User: Which surface of this ArsR family transcriptional regulator does my minibinder cover?

Target: MKQDQIQLEAKLFKGFADQSRLLILSALSYGSKPVTEIVTKTKLSQPNVSAHLACLFECGLIKKTRKGREIFYEISSGEVFEIIRFAKRILKKNSKEIFRCTNY

Starting binder: SSEEEEERERDALMLMMLMRKLAMKILLDRVPKGSPAEAEKRALITEFTRVASRAVRTGSQADKDEAARIYQRHLEVHRAAS

Co-folded model of the target and the binder:
């Protein structure tokens, strides 16, 4: 039972632990967007964005909704943003210690 | 200093509680709408939110333990429904 909890939590952290995925989540902070707008906002390639959107969707960090002929992506819940914002706060407070750690 | 250590501990606790709340909401979205599991999961998320907020604010071990128990119960409800 406790191993199931740890595995679930580790899976969620892995969903956040990618530069491209964090950029995509940031681009979604102002509302749902189709792939083309996410590409424009992040300046990532469209195949890269599409692959990361699939990962984010499978992890439950984003949702998708069909609007006409397009698929729009959005943050699954406000806790996604709270987690990112709070992690940034922790990094700002602990930057020296984080930079010393090379064994991630 | 001890104040810096307490702040780091509170920050870590808050992050853990946010991750657990998000995990429960993701699992809730994956059960059939209108099911008894949905209703119980929603109630557990509401209670977790209340207790976890208090645990972060106070640092109380009893509140941390209660939040963990609510989280564990939510996971058990999910496993039984899947």
């Amino acid at each position: 039972m406790k191993q199931d909890q740890i595995q679930l939590e580790a899976k969620l952290f892995k969903g956040f632990a990618d530069q491209s995925r964090l950029l995509i989540l940031s681009a979604l902070s102002y509302g749902s967007k189709p792939v083309t707008e996410i590409v424009t906002k992040t300046k990532l390639s469209q195949p890269n964005v599409s692959a990361h959107l699939a990962c984010l969707f499978e992890c439950g960090l984003i949702k998708k909704t069909r609007k006409g002929r397009e698929i729009f992506y959005e943050i699954s819940s406000g806790e996604v943003f709270e987690i990112i914002r709070f992690a940034k706060r922790i990094l700002k407070k602990n930057s020296k210690e984080i930079f010393r750690c090379t064994n991630y | 200093s001890s104040e810096e250590e307490e702040e780091r501990e509170r920050d870590a606790l808050m992050l853990m509680m946010l991750m657990r709340k998000l995990a429960m909401k993701i699992l809730l979205d994956r059960v059939p709408k209108g099911s008894p599991a949905e209703a119980e999961k929603r109630a557990l998320i509401t209670e977790f939110t209340r207790v976890a907020s208090r645990a972060v604010r106070t640092g109380s071990q009893a509140d941390k333990d209660e939040a963990a128990r609510i989280y564990q119960r939510h996971l058990e409800v999910h496993r039984a429904a899947s």

Advisor: It covers a mostly helical surface, where the target's hydrophobic L8, L12, F13, F16, I83, F86 and I90 are bordered by charged E9, E79, R89 and K93. Binder helix 1 makes most of the contacts, and helix 3 reaches the target's N-terminal end. All structures and outcomes here are computed predictions, with nothing measured in a lab.

User: Should E7N+L15H be avoided?

Advisor: Binder E7 forms salt bridges with target R89 and K93, while L15 rests on target I83 and I90. Yes, predicted binding drops. The mutant has no reliable pose. Losing the charge or burying a polar histidine could each be responsible.

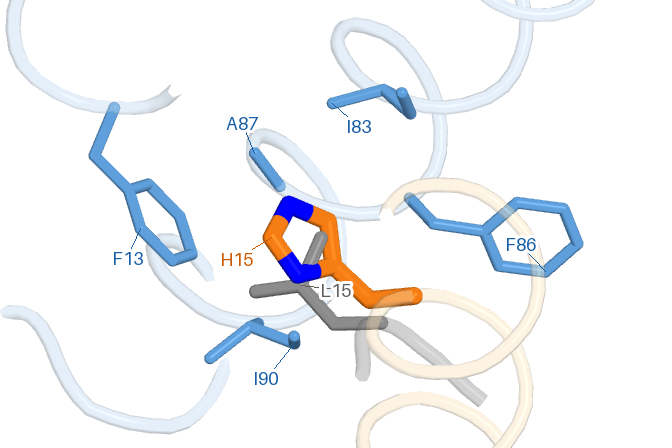
L15H is shown with target F13, I83, F86, A87 and I90, the old side chain gray, the new one orange and target residues blue. In every panel, a dashed line is a polar contact in that particular model; the discussion ignores those that don't recur across predictions.

User: Is R20K+L22M predicted to be the better binder?

Advisor: Binder R20 pairs with target E9, and L22 nestles among target F16, E79, V80 and I83. No, it is predicted worse. Its placement is uncertain, but both substitutions keep their chemical class, so shape may matter at either site.

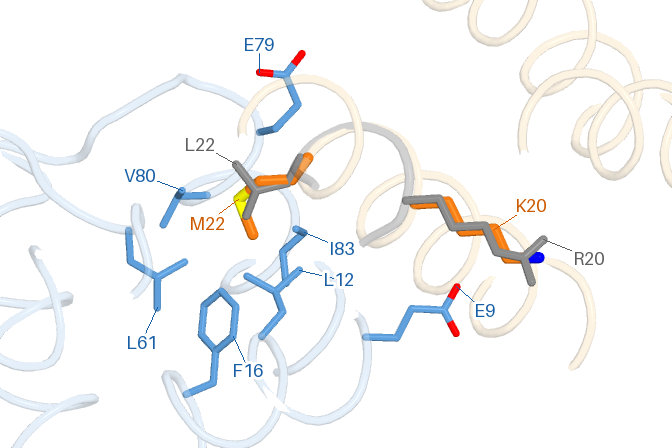
R20K+L22M is shown with target E9, F16, E79, V80 and I83.

User: I'm deciding whether to order R30M+E76R. Does it bind better or worse than the working design?

Advisor: Binder R30 hydrogen-bonds to the backbone of target E58, and E76, on helix 3, touches target M1. Worse; modelled binding drops. No dependable pose emerges. Methionine cannot make that hydrogen bond, though the charge reversal may also contribute.

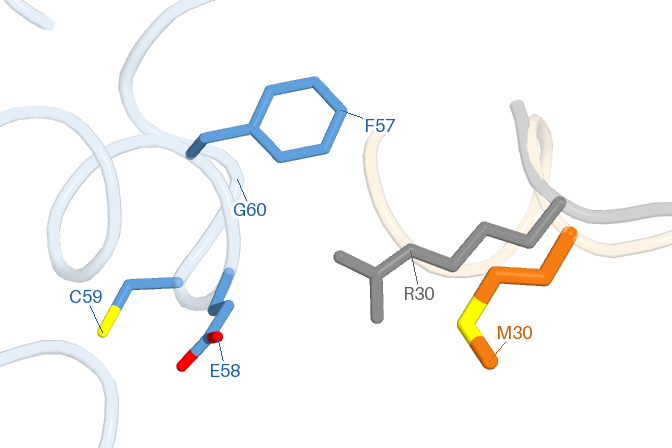
R30M is shown beside target F57, E58, C59 and G60.

User: Should I avoid L18I?

Advisor: Binder L18, midway along helix 1, lies against target E82, I83 and F86. Yes, binding is expected to weaken. The new contacts are unresolved, but isoleucine branches close to the backbone and may fit this patch poorly.

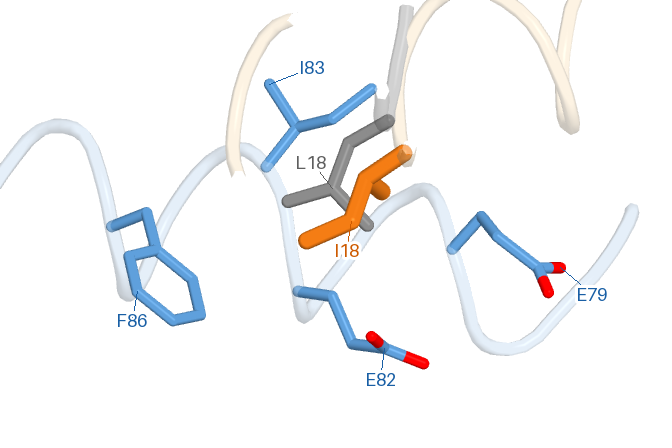
L18I is shown with target E79, E82, I83 and F86.

User: Is K21R+L22R predicted to bind better?

Advisor: Binder K21 forms a salt bridge with target E79, beside the largely hydrophobic site holding binder L22. No, it is predicted far worse, with no trustworthy pose. Burying a charge at position 22 is a plausible cause, although the two effects cannot be separated.

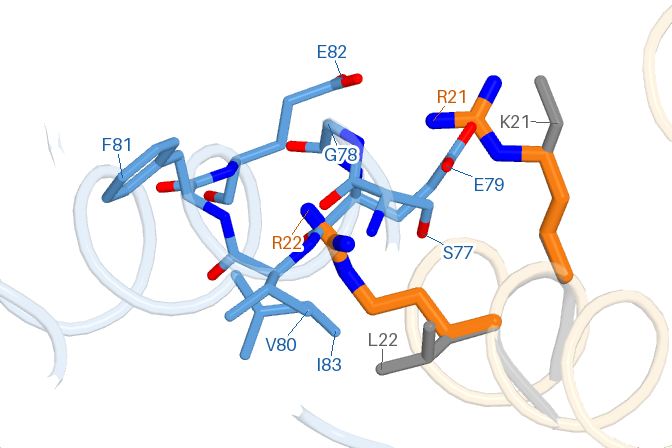
K21R+L22R is laid onto the working design's pose, near target E79, V80, E82 and I83.

User: Would K21N alone bind better or worse?

Advisor: Binder K21 both leans on target E79 and pairs with its charge. Worse; predicted binding falls. The mutant cannot be placed with confidence, but a short, neutral asparagine would give up that salt bridge.

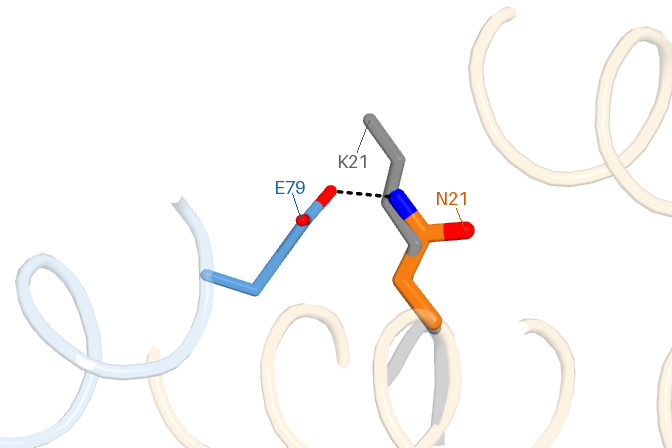
K21N is shown beside target E79.

User: Is I26L one to avoid?

Advisor: Binder I26 sits against G60 in a target loop. Yes, computed binding drops. Without a reliable pose, the cost of so modest a change in shape goes unexplained.

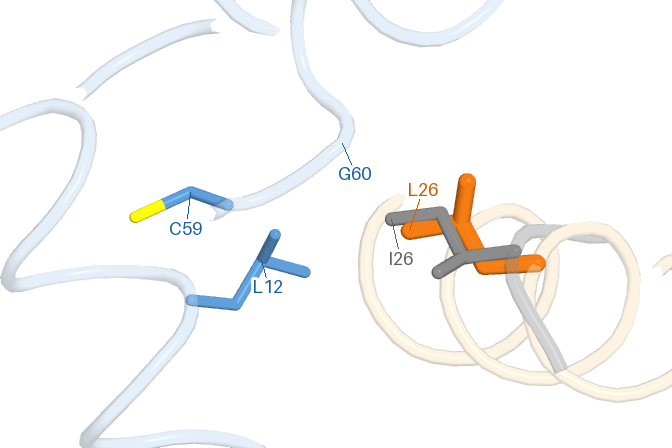
I26L is shown with target L12, C59 and G60.

User: Is R30Q predicted to be an improvement?

Advisor: This replaces the binder arginine that reaches the backbone of target E58. No, it is predicted worse, so the starting sequence remains the working design. The geometry is uncertain; glutamine can donate hydrogen bonds, but may lack the necessary reach or charge.

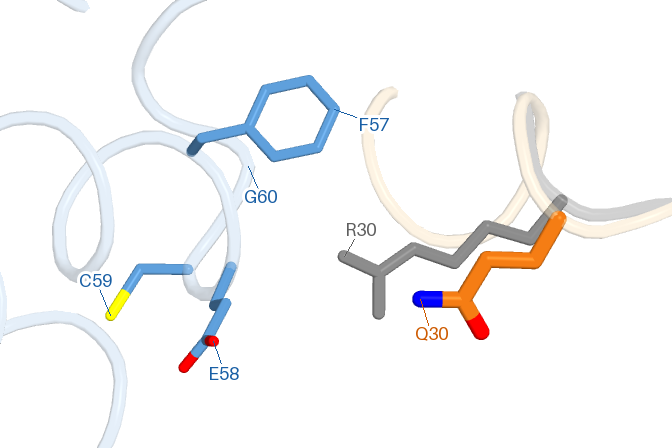
R30Q is shown beside target F57, E58, C59 and G60.

User: I'm considering ordering L18F. Better or worse?

Advisor: Binder L18 touches target E82, I83 and F86. Better; predicted binding improves, and this becomes the working design. F18 meets the same residues, while binder M19 and L22 lose contact with target F16. A broad aromatic ring may suit the surface around target F86 better than leucine or isoleucine does.

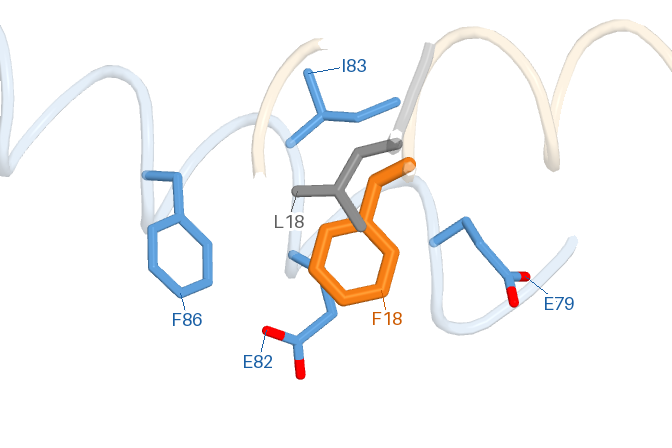
L18F is shown with target E79, E82, I83 and F86.

User: Should E7L be avoided?

Advisor: Binder E7, early in helix 1, pairs with target R89 and K93. Yes, modelled binding weakens. No firm pose is available, but leucine probably suffers from having no negative charge to offer this basic patch.

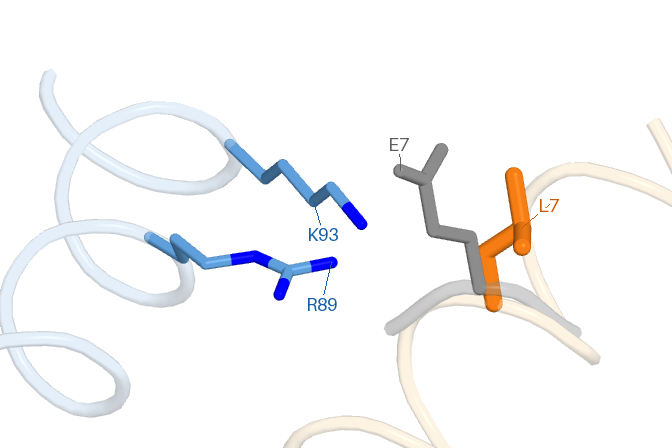
E7L is shown with target R89 and K93.

User: Is A23L predicted to be the better binder?

Advisor: Binder A23, on helix 1, touches target L8. Yes, it is predicted far better, and A23L joins the working design. L23 still contacts target L8, while binder F18 loses target I83. The larger side chain plausibly fills hydrophobic space that alanine leaves empty, though the contacts alone don't explain so large a gain.

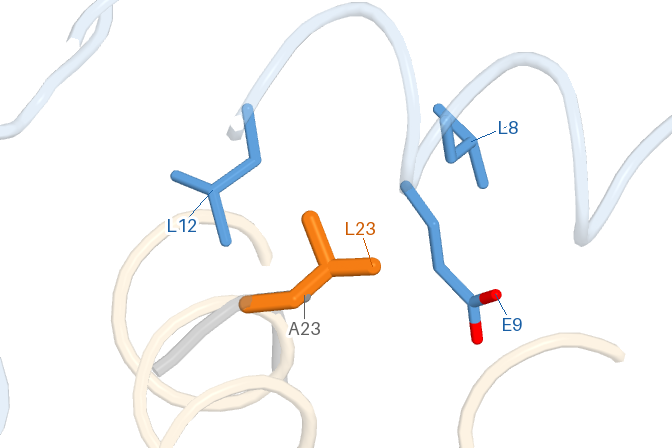
A23L is shown with target L8, E9 and L12.

User: If I order A12S+L13A, should I expect better or worse binding?

Advisor: Binder A12 only grazes target I90, and binder L13 has no consistent partner on the target. Better; computed binding improves, and both substitutions are kept. S12 and A13 stay just as peripheral, and binder R8 stops resting on target K93. These contacts don't explain the gain, and neither substitution can be credited alone.

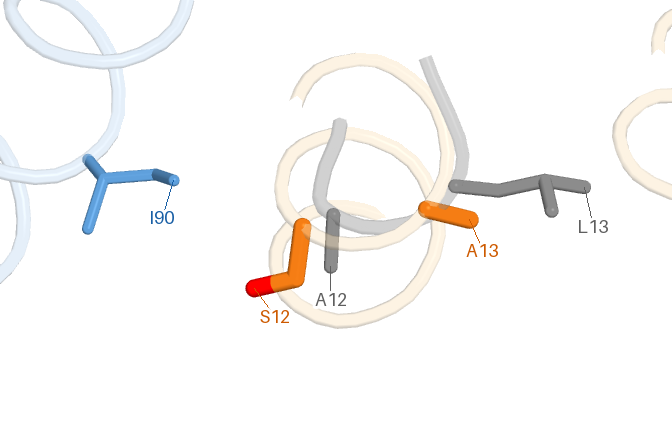
A12S+L13A is shown near target I90.

User: Should the reversal F18L be avoided?

Advisor: Binder F18 now lies against target E79, E82 and F86. Yes, predicted binding drops. Leucine touches target E82, I83 and F86, and binder D11 loses its packing against target R89. This again suggests that the ring covers the patch better.

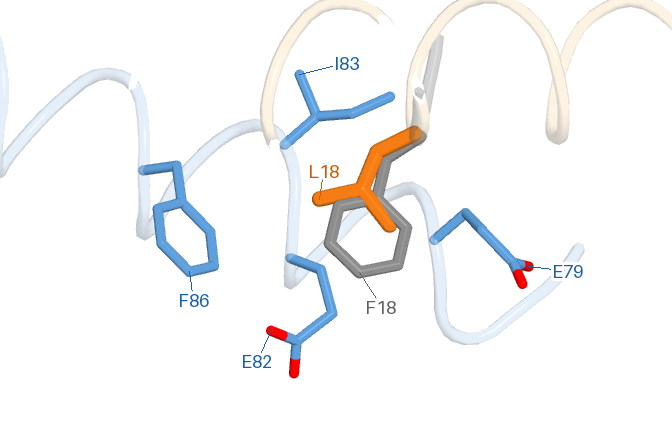
F18L is shown with target E79, E82, I83 and F86.

User: Is F18K predicted to do better?

Advisor: The binder's ring spans the target's acidic E79 and E82 and aromatic F86. No, the mutant is predicted worse. Lysine forms a salt bridge with E82 but gives up the other partners, while binder M16 picks up target F13. The new charge pair apparently cannot replace the ring's packing.

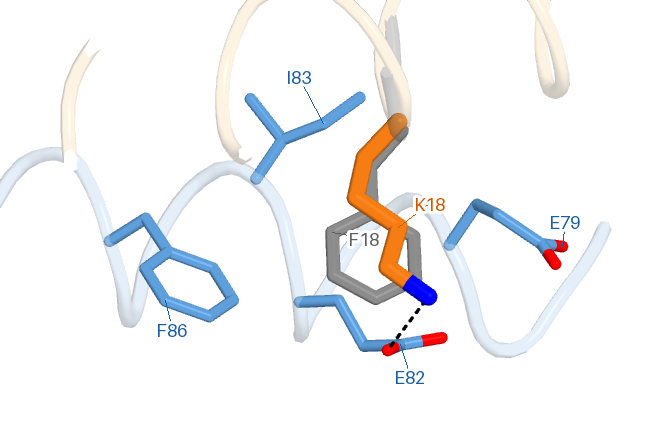
F18K is shown with target E79, E82, I83 and F86.

User: I'm weighing an order for R8S+R20M. Does it bind better or worse?

Advisor: In the working design, R8 hydrogen-bonds to target N94 and R20 pairs with target E9. Much worse; predicted binding falls sharply. S8 only brushes target K93 and N94, and M20 makes no lasting contact, although binder F18 regains target I83. Either lost polar interaction could be to blame.

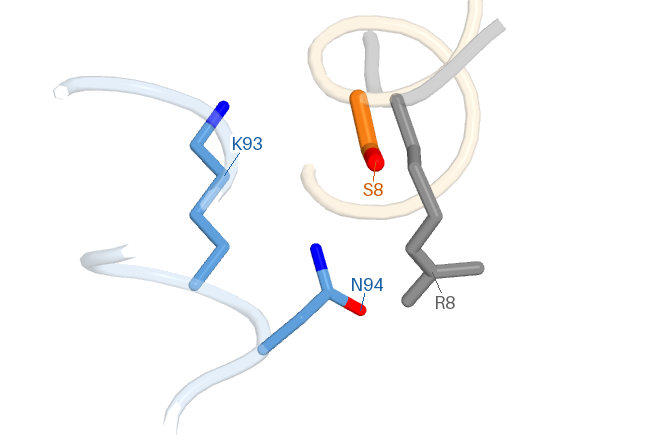
R8S is shown with target K93 and N94.

User: Should I avoid R20L on its own?

Advisor: Binder R20 supplies the salt bridge to target E9. Yes, modelled binding drops steeply. L20 hardly reaches E9; binder L23 gains target E9 and L12, and binder D11 loses target I90. Losing the salt bridge is the likely cause, and could also account for the R20M mutant. The mutant containing R20K keeps the charge yet is also predicted worse, though L22M clouds that comparison.

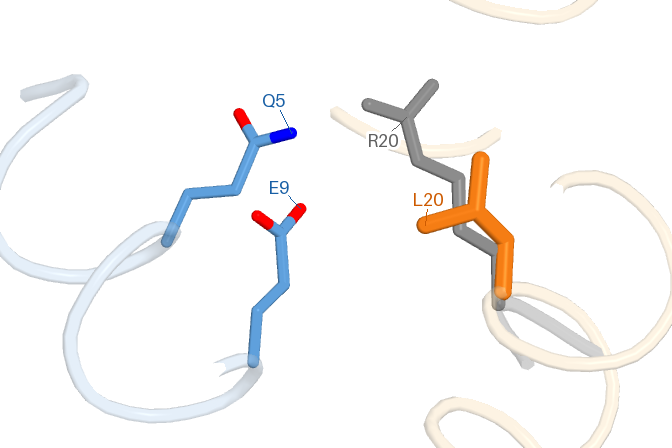
R20L is shown with target Q5 and E9.

User: Is R8E+S12F predicted to be the better binder?

Advisor: Binder R8 hydrogen-bonds to target N94, and S12 skims target I90. No, it is predicted comparable, so the working design stands. E8 makes only glancing contact with target K93 and N94, while F12 settles against target I90. A loss and a gain may cancel, or both positions may matter little.

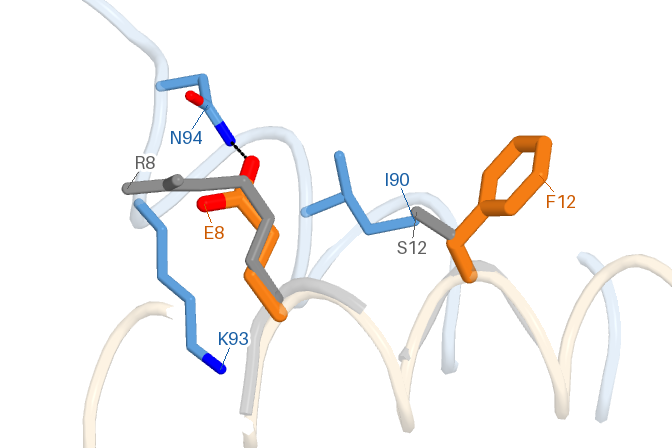
R8E+S12F is shown with target I90, K93 and N94.

User: Which design comes out best overall?

Advisor: The one carrying A12S+L13A+L18F+A23L. It is predicted to bind far better than the start, with a confidently modelled interface.

Final binder: SSEEEEERERDSAMLMMFMRKLLMKILLDRVPKGSPAEAEKRALITEFTRVASRAVRTGSQADKDEAARIYQRHLEVHRAAS

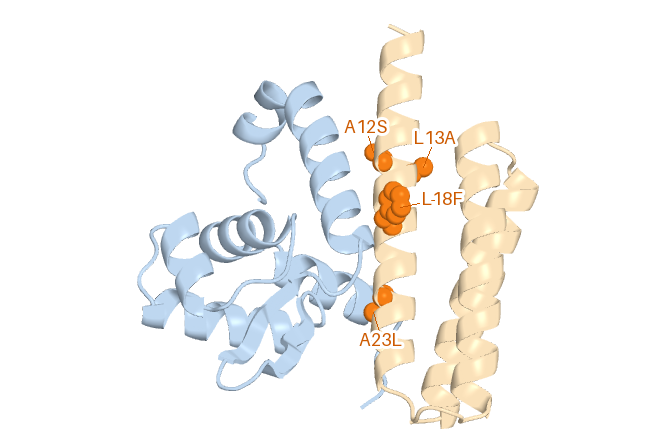
The whole final complex is shown with the target pale blue, the binder pale orange and side chains that differ from the start as orange spheres.

User: What does this target want from a binder?

Advisor: The predictions favor a helix with a hydrophobic face edged by complementary charges. On that face, they prefer aromatic F18 against target F86, and leucine over alanine at position 23 against target L8. Binder M14, L15, M19 and L22 complete the hydrophobic strip, and I26 meets the target loop at G60.

Around it, they favor binder R20 facing target E9, K21 facing target E79, acidic E7 facing target R89 and K93, and R30 reaching the backbone of target E58. Binder D11 and K25 add salt bridges, and Y71 and L75 cover target Q5, though none of these is varied here. Binder positions 8, 12 and 13 appear more tolerant.

The predictions argue against neutral replacements at binder positions 7, 21, 30 and especially 20, against aliphatic or lysine side chains at 18, against leucine at 26, and, less certainly, against polar or charged side chains at 15 and 22.